Engineer: The surface this nanobody covers is largely helical, a patch of leucines and a cysteine bordered by charged side chains. It belongs to a CdiI immunity protein domain-containing protein from Tatumella ptyseos.

The target sequence is MLSTTHIDIMIEGSLNQDFDYITGTETIDDAIDIYTKGLATQDHQDLKKEVLAFLCSDDSTIKSEFKTRYFNYFSPEEGKGLLLRVLEGLEKAEQK

The starting nanobody is EVQLVESGGGLVQAGGSLRLSCVASGITISRDILAWYRQPPGNERDWVATIHLGTEVYADSVKGRFTVSRDNAKNTLYLQMNSLEPEDTATYYCWDFEYDIWGQGTLVTVSS

Folding the sequences together gives this model.
């Protein structure tokens, strides 16, 4: 079973229609970087594991999950790209 | 010619162990998202485990029994399978996310 608890928190809480107000950024890319940089160590690891597991689903599953879970935030076609961009942000946050 | 080749499958008694190998050629896998999948006889292919850099994630059904790892010098992905059960019987495949390529598979049969 695919766990999305930390992905839900990220999208619904920070990467929604008010992301610029919530994160203090002008673009979704900058919002992702701010969000991933600000995670506590445990939340960072949990989110990273969820993203990796989700990316290993087939493309139709990713689209279906985004259609059901995140339709108010991102299109189904954007889902894989968003997950890859979040993974990139998490990895950047690991660099010192 | 980019390819992944699995090996190490075979017949094993329940409770036993096997280590599967996946050797990559034509690409360097050290930074790729790499995964193991398995296809039980007559069923769909199921995700087993993923490794990316230093992060490992496992399906619930194998957590605590299987370990994914990588040897970058040998350009090889491994799956260590311990405490094997008859339900682990499947053809095991490795997959490289970045190149979207699969190996040909290696059969694991676990007898009771």

What holds them together?

Analyst: Every structure and binding effect here is inferred by computation, not observed. Numbering runs sequentially along each chain, without an antibody scheme. The binder's Ile33 and His52 lie against target Leu52, while its Tyr37, Trp47, Thr50 and Trp95 gather around target Cys56. Its Thr55 and Val57 meet the target's Lys48 and Lys49 respectively, and its Phe97 covers target Leu55, Lys80 and Leu84.

Engineer: That design is the current lead. After Ile33Leu + Gly54Asp, does it bind more or less avidly?

Analyst: Far less avidly, the prediction suggests. Ile33 in CDR1 rests on target Leu52, and leucine moves its branch point, while CDR2's Gly54 has no stable contact but may supply flexibility. The mutant has no reliable placement, so its contacts are unknown.

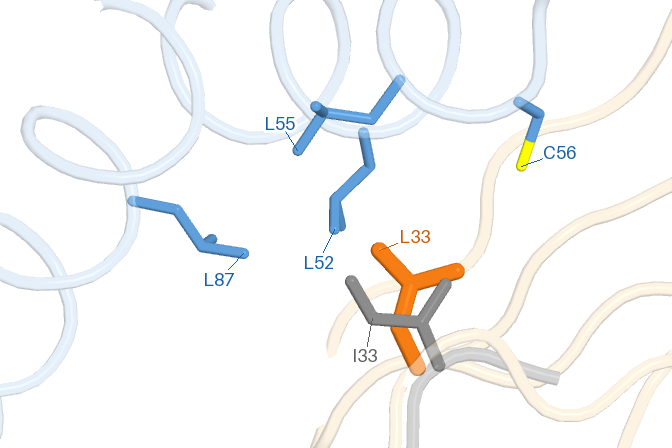
Ile33Leu near target Leu52, Leu55, Cys56 and Leu87, with the old side chain gray, the new one orange and target residues blue. Here and below, any dashes link polar atoms that lie close in one sampled model; the text goes by what most predictions agree on, which may be fewer bonds.

Engineer: Does His52Ala + Val57Ile improve binding, or is it a liability?

Analyst: It's a large predicted liability, with no trustworthy pose. CDR2's His52 touches target Leu52 and Leu87 and hydrogen-bonds to Glu91, a bond alanine's side chain cannot make. Isoleucine also adds bulk where Val57 meets target Lys49 and Ala53.

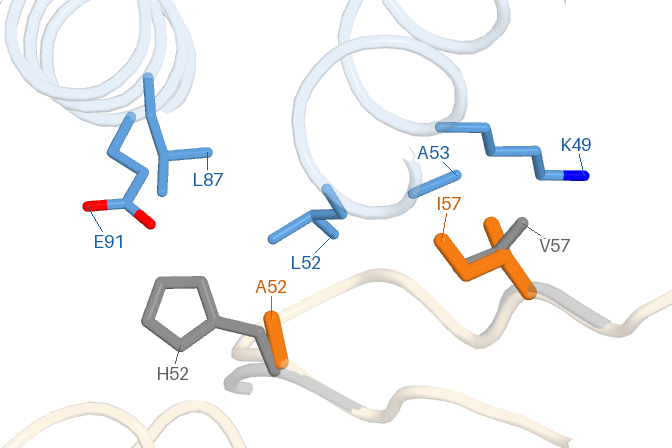
His52Ala + Val57Ile overlaid on the lead's pose, near target Lys49, Leu52, Ala53 and Glu91.

Engineer: Does Ile33Trp + Thr55Gln tend to improve or spoil binding?

Analyst: It tends to spoil it badly in the model, which finds no convincing complex. Tryptophan may be too large against target Leu52, and glutamine may overreach where CDR2's Thr55 hydrogen-bonds to target Lys48.

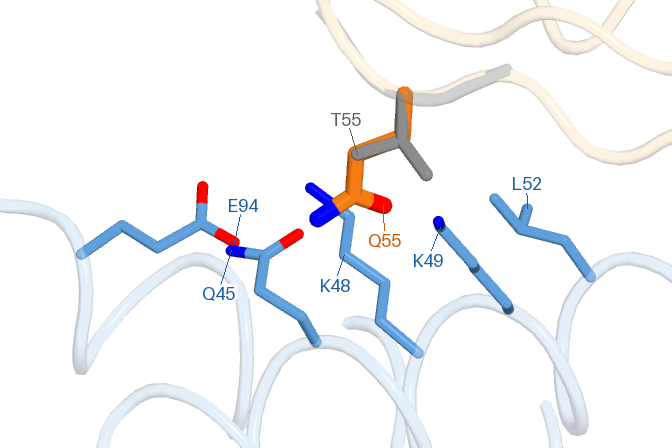
Thr55Gln overlaid on the lead's pose, near target Gln45, Lys48, Lys49 and Leu52.

Engineer: Does Thr50Trp + Glu56Trp do anything to binding at all?

Analyst: Yes, it's predicted to weaken it greatly, and the docking becomes uncertain. Thr50 sits against target Cys56, probably with little room for a double ring. Glu56, also in CDR2, only grazes target Lys49, though tryptophan removes a complementary charge there.

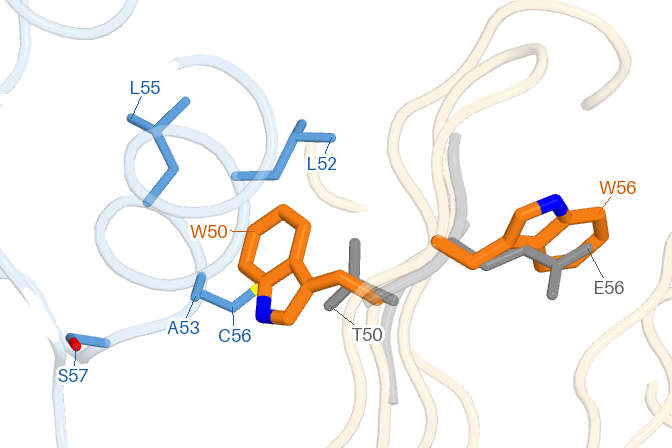
Thr50Trp + Glu56Trp overlaid on the lead's pose, near target Leu52, Ala53, Leu55 and Cys56.

Engineer: With Ile33His + Thr55Ser, is binding tighter or looser?

Analyst: Much looser, by prediction, with no dependable pose. Histidine brings a polar ring to the hydrophobic contact with target Leu52. Serine keeps threonine's hydroxyl but drops the methyl that may help it nestle against target Lys48 and Leu52.

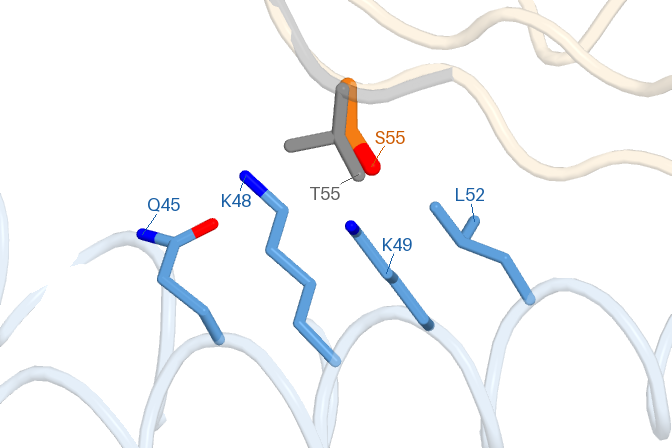
Thr55Ser overlaid on the lead's pose, near target Gln45, Lys48, Lys49 and Leu52.

Engineer: Is Ala35Ser + Glu56Trp a help or a liability?

Analyst: A serious liability, as modelled, and the binder's position is unresolved. CDR1's Ala35 only brushes target Cys56, and Glu56 is equally marginal at target Lys49, so contacts explain little. Both mutants carrying Glu56Trp fare poorly, but neither isolates it.

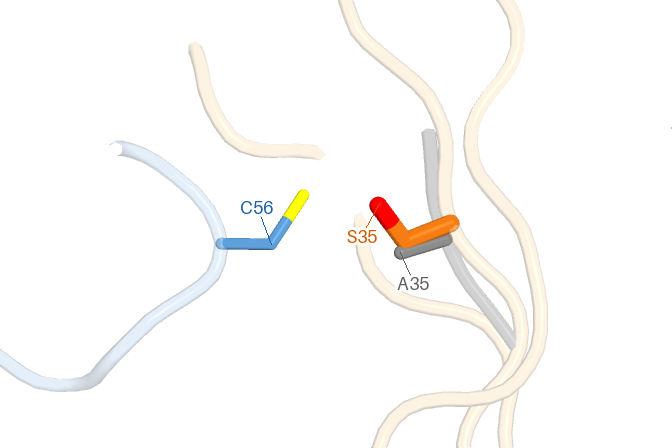
Ala35Ser beside target Cys56.

Engineer: Would Leu53Phe + Thr55Glu improve or spoil binding?

Analyst: It's expected to spoil it severely, leaving no credible pose. Phenylalanine enlarges CDR2's Leu53, which hardly reaches target Glu91. Glutamate might seem suited to target Lys48, but its extra length may disrupt the close fit that Thr55 makes there.

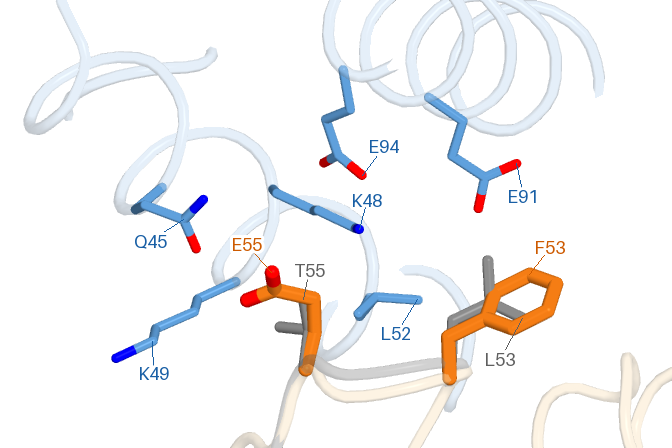
Leu53Phe + Thr55Glu overlaid on the lead's pose, near target Lys48, Lys49, Glu91 and Glu94.

Engineer: Does Arg31Asn + Ile33Leu affect binding?

Analyst: Yes, computed binding weakens sharply, without a settled complex. CDR1's Arg31 has no lasting contact to lose. Leucine at 33 now appears in two poor mutants, which suggests that shape matters against target Leu52, though the accompanying substitutions could be responsible.

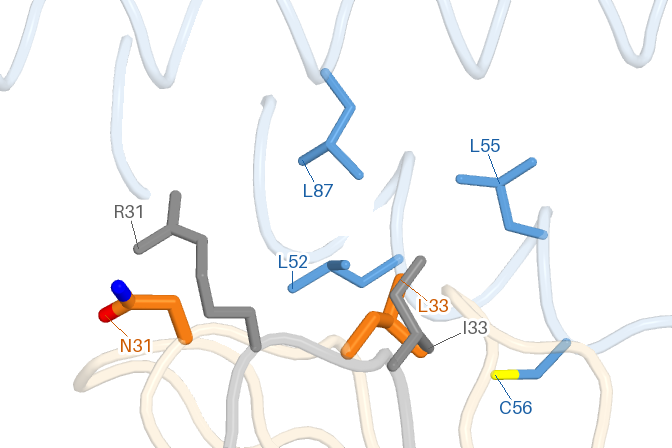
Arg31Asn + Ile33Leu with target Leu52, Leu55, Cys56 and Leu87.

Engineer: After Ile33Arg + Val57Ile, is binding more or less avid?

Analyst: Far less avid, it seems from the model, and the pose is doubtful. Arginine brings a long, charged chain to target Leu52, where burying it would be costly. Val57Ile again adds bulk beside target Lys49 and Ala53, and its share is unknown.

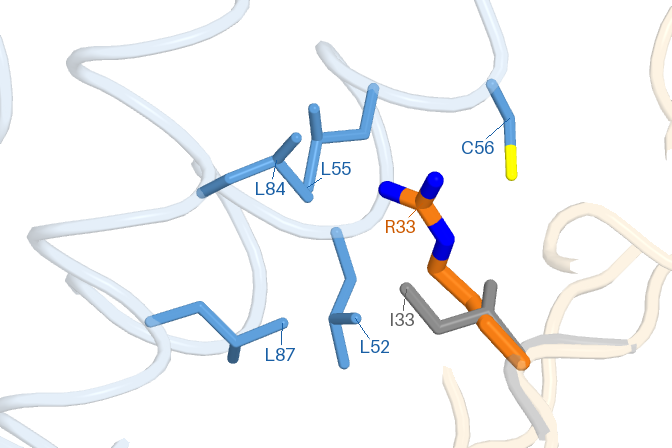
Ile33Arg overlaid on the lead's pose, near target Leu52, Leu55, Leu84 and Leu87.

Engineer: Does Ile33Val + Phe97Leu improve binding, or is it a liability?

Analyst: It improves predicted binding greatly, and this mutant becomes the current lead. Val33 keeps isoleucine's early branching and its contact with target Leu52. In CDR3, Leu97 retains target Leu55 but gives up Lys80 and Leu84.

The smaller side chains may let the binder settle differently. Its Arg31 gains a salt bridge to target Glu91, and its Thr50 reaches target Leu52. His52 loses its hydrogen bond to target Glu91, while its backbone gains one to target Lys48. Neither substitution can take the credit alone.

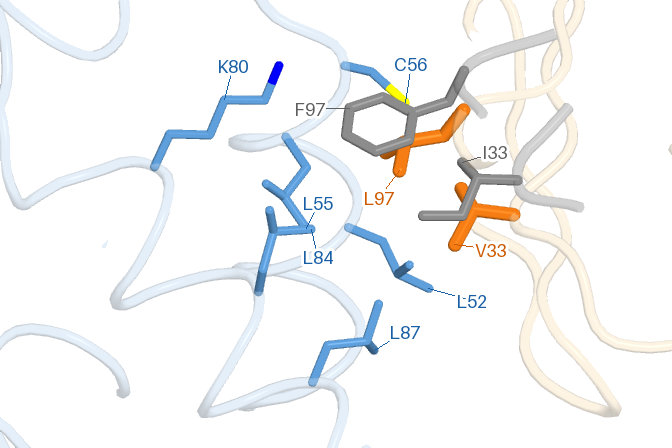
Ile33Val + Phe97Leu near target Leu52, Leu55, Lys80 and Leu84.

Engineer: On that new lead, does His52Asn + Leu97Ile tend to improve or spoil binding?

Analyst: It tends to spoil it heavily, the prediction says, with no reliable arrangement. Asparagine can hydrogen-bond, but lacks the ring with which His52 spans target Lys48, Leu52, Leu87 and Glu91. Isoleucine also reshapes the contact with target Leu55.

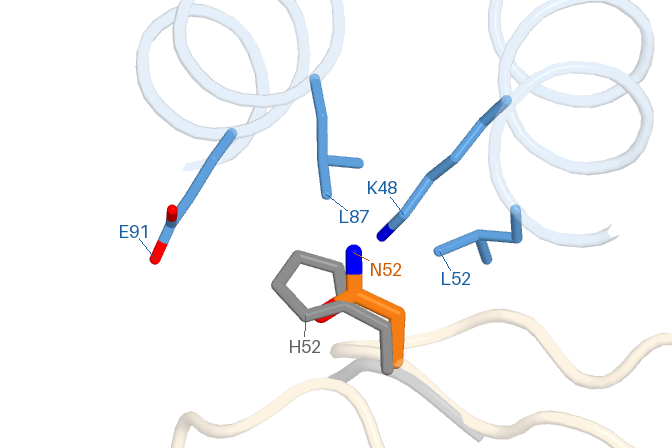
His52Asn overlaid on the lead's pose, near target Lys48, Leu52, Leu87 and Glu91.

Engineer: Does Arg31Tyr + Leu97Phe do anything to binding?

Analyst: Yes, modelled binding is much weaker and the placement uncertain. Tyrosine cannot form Arg31's salt bridge to target Glu91, and phenylalanine restores the original ring beside target Leu55. Val33 is still present, so it evidently doesn't guarantee a good fit.

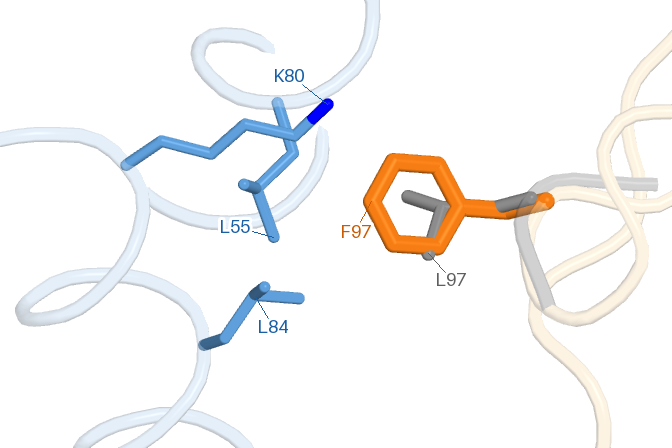
Leu97Phe near target Leu55, Lys80 and Leu84.

Engineer: With Arg31Leu + Leu53Glu, does the binder hold on more or less avidly?

Analyst: Far less avidly in the prediction, which yields no firm pose. Arg31 and Leu53 both contact target Glu91 in the current lead. Removing a positive charge and adding a negative one plausibly creates repulsion at this acidic edge.

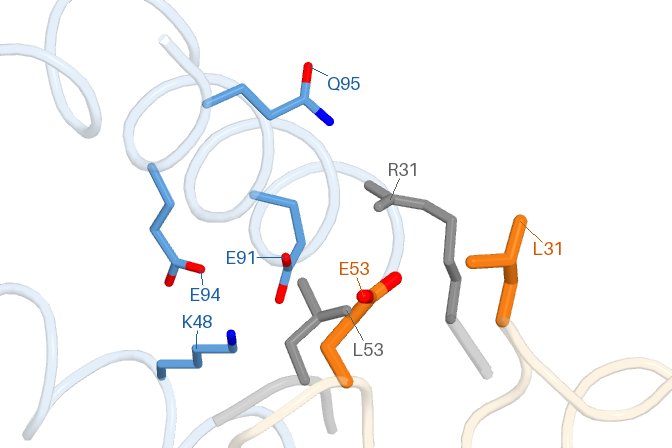
Arg31Leu + Leu53Glu near target Lys48, Glu91, Glu94 and Gln95.

Engineer: Is Trp95Arg + Leu97Trp an improvement or a liability?

Analyst: It's a predicted improvement, and this mutant is now the current lead. In CDR3, Trp95 lies against target Cys56, whereas Arg95 only skims it. Trp97 goes beyond leucine's contact with target Leu55 to cover Cys56 and Leu84 too, and hydrogen-bonds to the Leu55 backbone.

Tryptophan offers both a broad face and a hydrogen-bond donor, and removing the ring at 95 may make room for it, though the substitutions aren't separated. The binder's His52 and Thr55 leave target Leu52. Arg31 also loses its salt bridge to target Glu91, so that bridge appears dispensable.

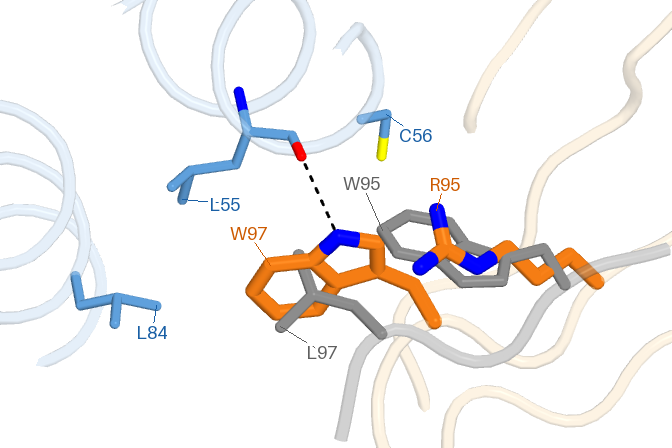
Trp95Arg + Leu97Trp near target Leu55, Cys56 and Leu84.

Engineer: From there, does Thr55Asp + Val57Gln improve or spoil binding?

Analyst: It's predicted to spoil it badly, with no believable docking. Thr55 now hydrogen-bonds to target Gln45 and Lys48, and both it and Val57 lean on target Lys49. The more polar replacements may suit the lysines' charged tips but fit their hydrocarbon stems poorly.

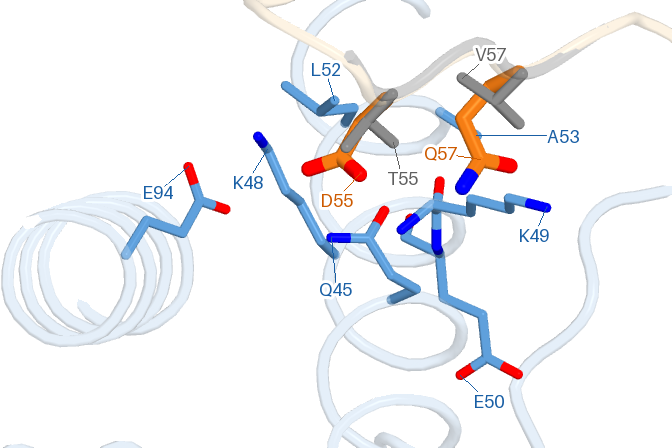
Thr55Asp + Val57Gln overlaid on the lead's pose, near target Gln45, Lys48, Lys49 and Ala53.

Engineer: Does His52Thr + Thr55Trp change binding at all?

Analyst: Yes, expected binding falls steeply, and no clear pose emerges. His52 now hydrogen-bonds to both target Lys48 and Glu91, a span threonine is probably too short for. Tryptophan at 55 removes the hydroxyl near target Gln45 and Lys48 and may crowd them.

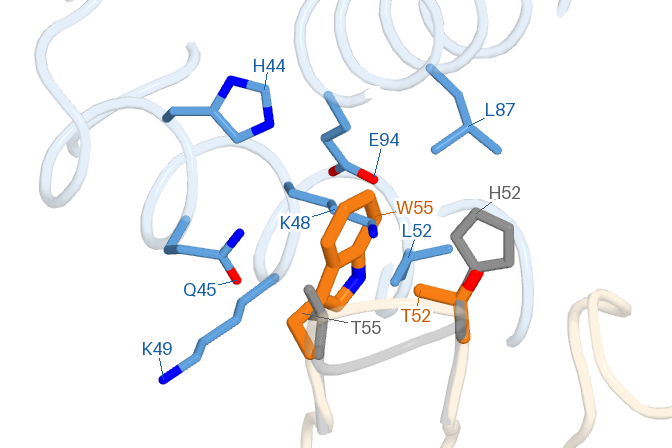
His52Thr + Thr55Trp overlaid on the lead's pose, near target Gln45, Lys48, Lys49 and Leu52.

Engineer: After Leu53Gln + Arg95His, is binding more or less avid?

Analyst: Far less avid, as computed. Leu53 grazes target Glu94, and Gln53 makes only faint contacts with target Lys48, Glu94 and Gln95. His95 loses arginine's light touch on target Cys56. Binder Tyr37 also stops packing against that cysteine, and Thr50 leaves target Leu52, so these peripheral residues may help position the central ones.

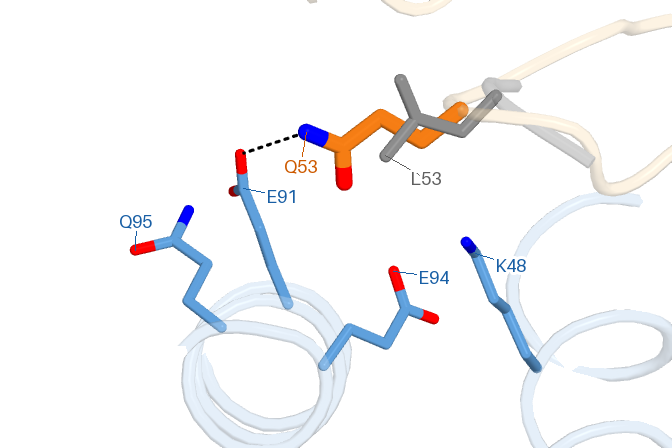
Leu53Gln near target Lys48, Glu91, Glu94 and Gln95.

Engineer: Does Glu56Phe + Arg95Asn help binding, or is it a liability?

Analyst: It's a major predicted liability, with the pose in doubt. Glu56 and Arg95 make only glancing contacts, with target Lys49 and Cys56 respectively. Both charges disappear, but such slight contacts don't explain the drop.

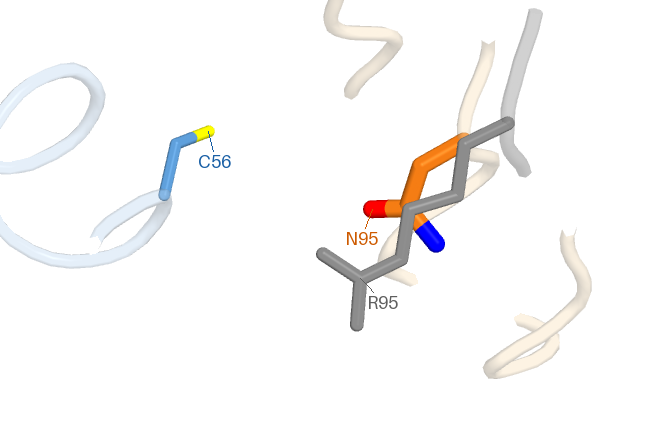
Arg95Asn beside target Cys56.

Engineer: Does Thr55Lys + Arg95Phe tend to improve or spoil binding?

Analyst: It tends to spoil it greatly in the model, and the complex is unresolved. Lysine replaces threonine's compact fit with a long, positive chain beside target Lys48 and Lys49. Phenylalanine puts a ring back near target Cys56, where it might compete with binder Trp97.

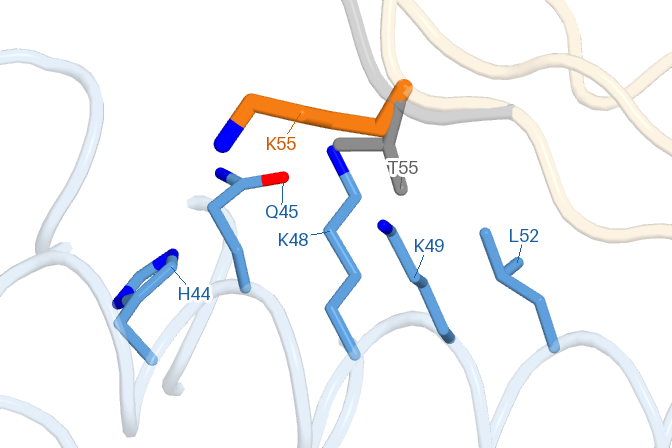
Thr55Lys overlaid on the lead's pose, near target Gln45, Lys48, Lys49 and Leu52.

Engineer: Which design comes out best overall?

Analyst: The current lead, which differs from the start by Ile33Val + Trp95Arg + Phe97Trp. It is predicted to bind far better than the starting nanobody, and its modelled interface is confident.

Its sequence is EVQLVESGGGLVQAGGSLRLSCVASGITISRDVLAWYRQPPGNERDWVATIHLGTEVYADSVKGRFTVSRDNAKNTLYLQMNSLEPEDTATYYCRDWEYDIWGQGTLVTVSS

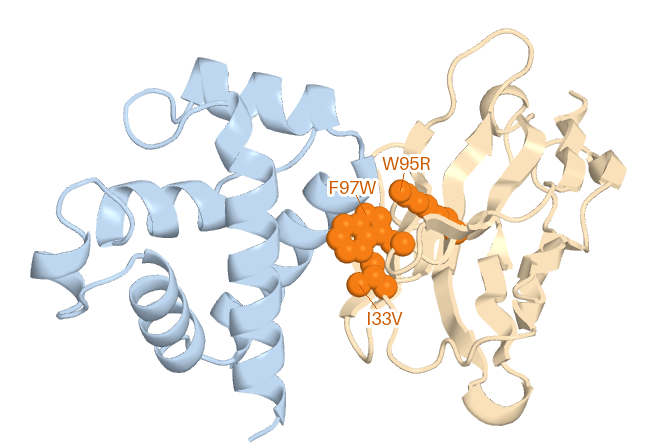
The whole final complex, with the target pale blue, the binder pale orange and side chains that differ from the start as orange spheres.

Engineer: So what does this target want from a binder?

Analyst: The predictions favor close packing around the target's Leu52, Leu55 and Cys56. On the binder, that means a small, branched Val33 against target Leu52, with compact Thr50 touching both Leu52 and Cys56. Trp97, paired with Arg95, covers target Leu55, Cys56 and Leu84 and bonds to the backbone. The framework contributes aromatics too: Tyr37 hydrogen-bonds to the backbone of target Cys56, and Trp47 lies over target Leu2, Ala53 and Cys56.

At the polar rim, they favor His52 linking target Lys48 and Glu91, Thr55 offering a short hydroxyl-bearing side chain to target Gln45 and Lys48, and a small hydrophobic Val57 against target Lys49.

They disfavor mutants with bulky or charged residues at 33, tryptophan at 50, aromatics at 56, an acid near target Glu91, or replacements for His52 and Thr55. Every mutant pairs its substitutions, so these are inferred preferences for combinations, and no single substitution is shown to be decisive.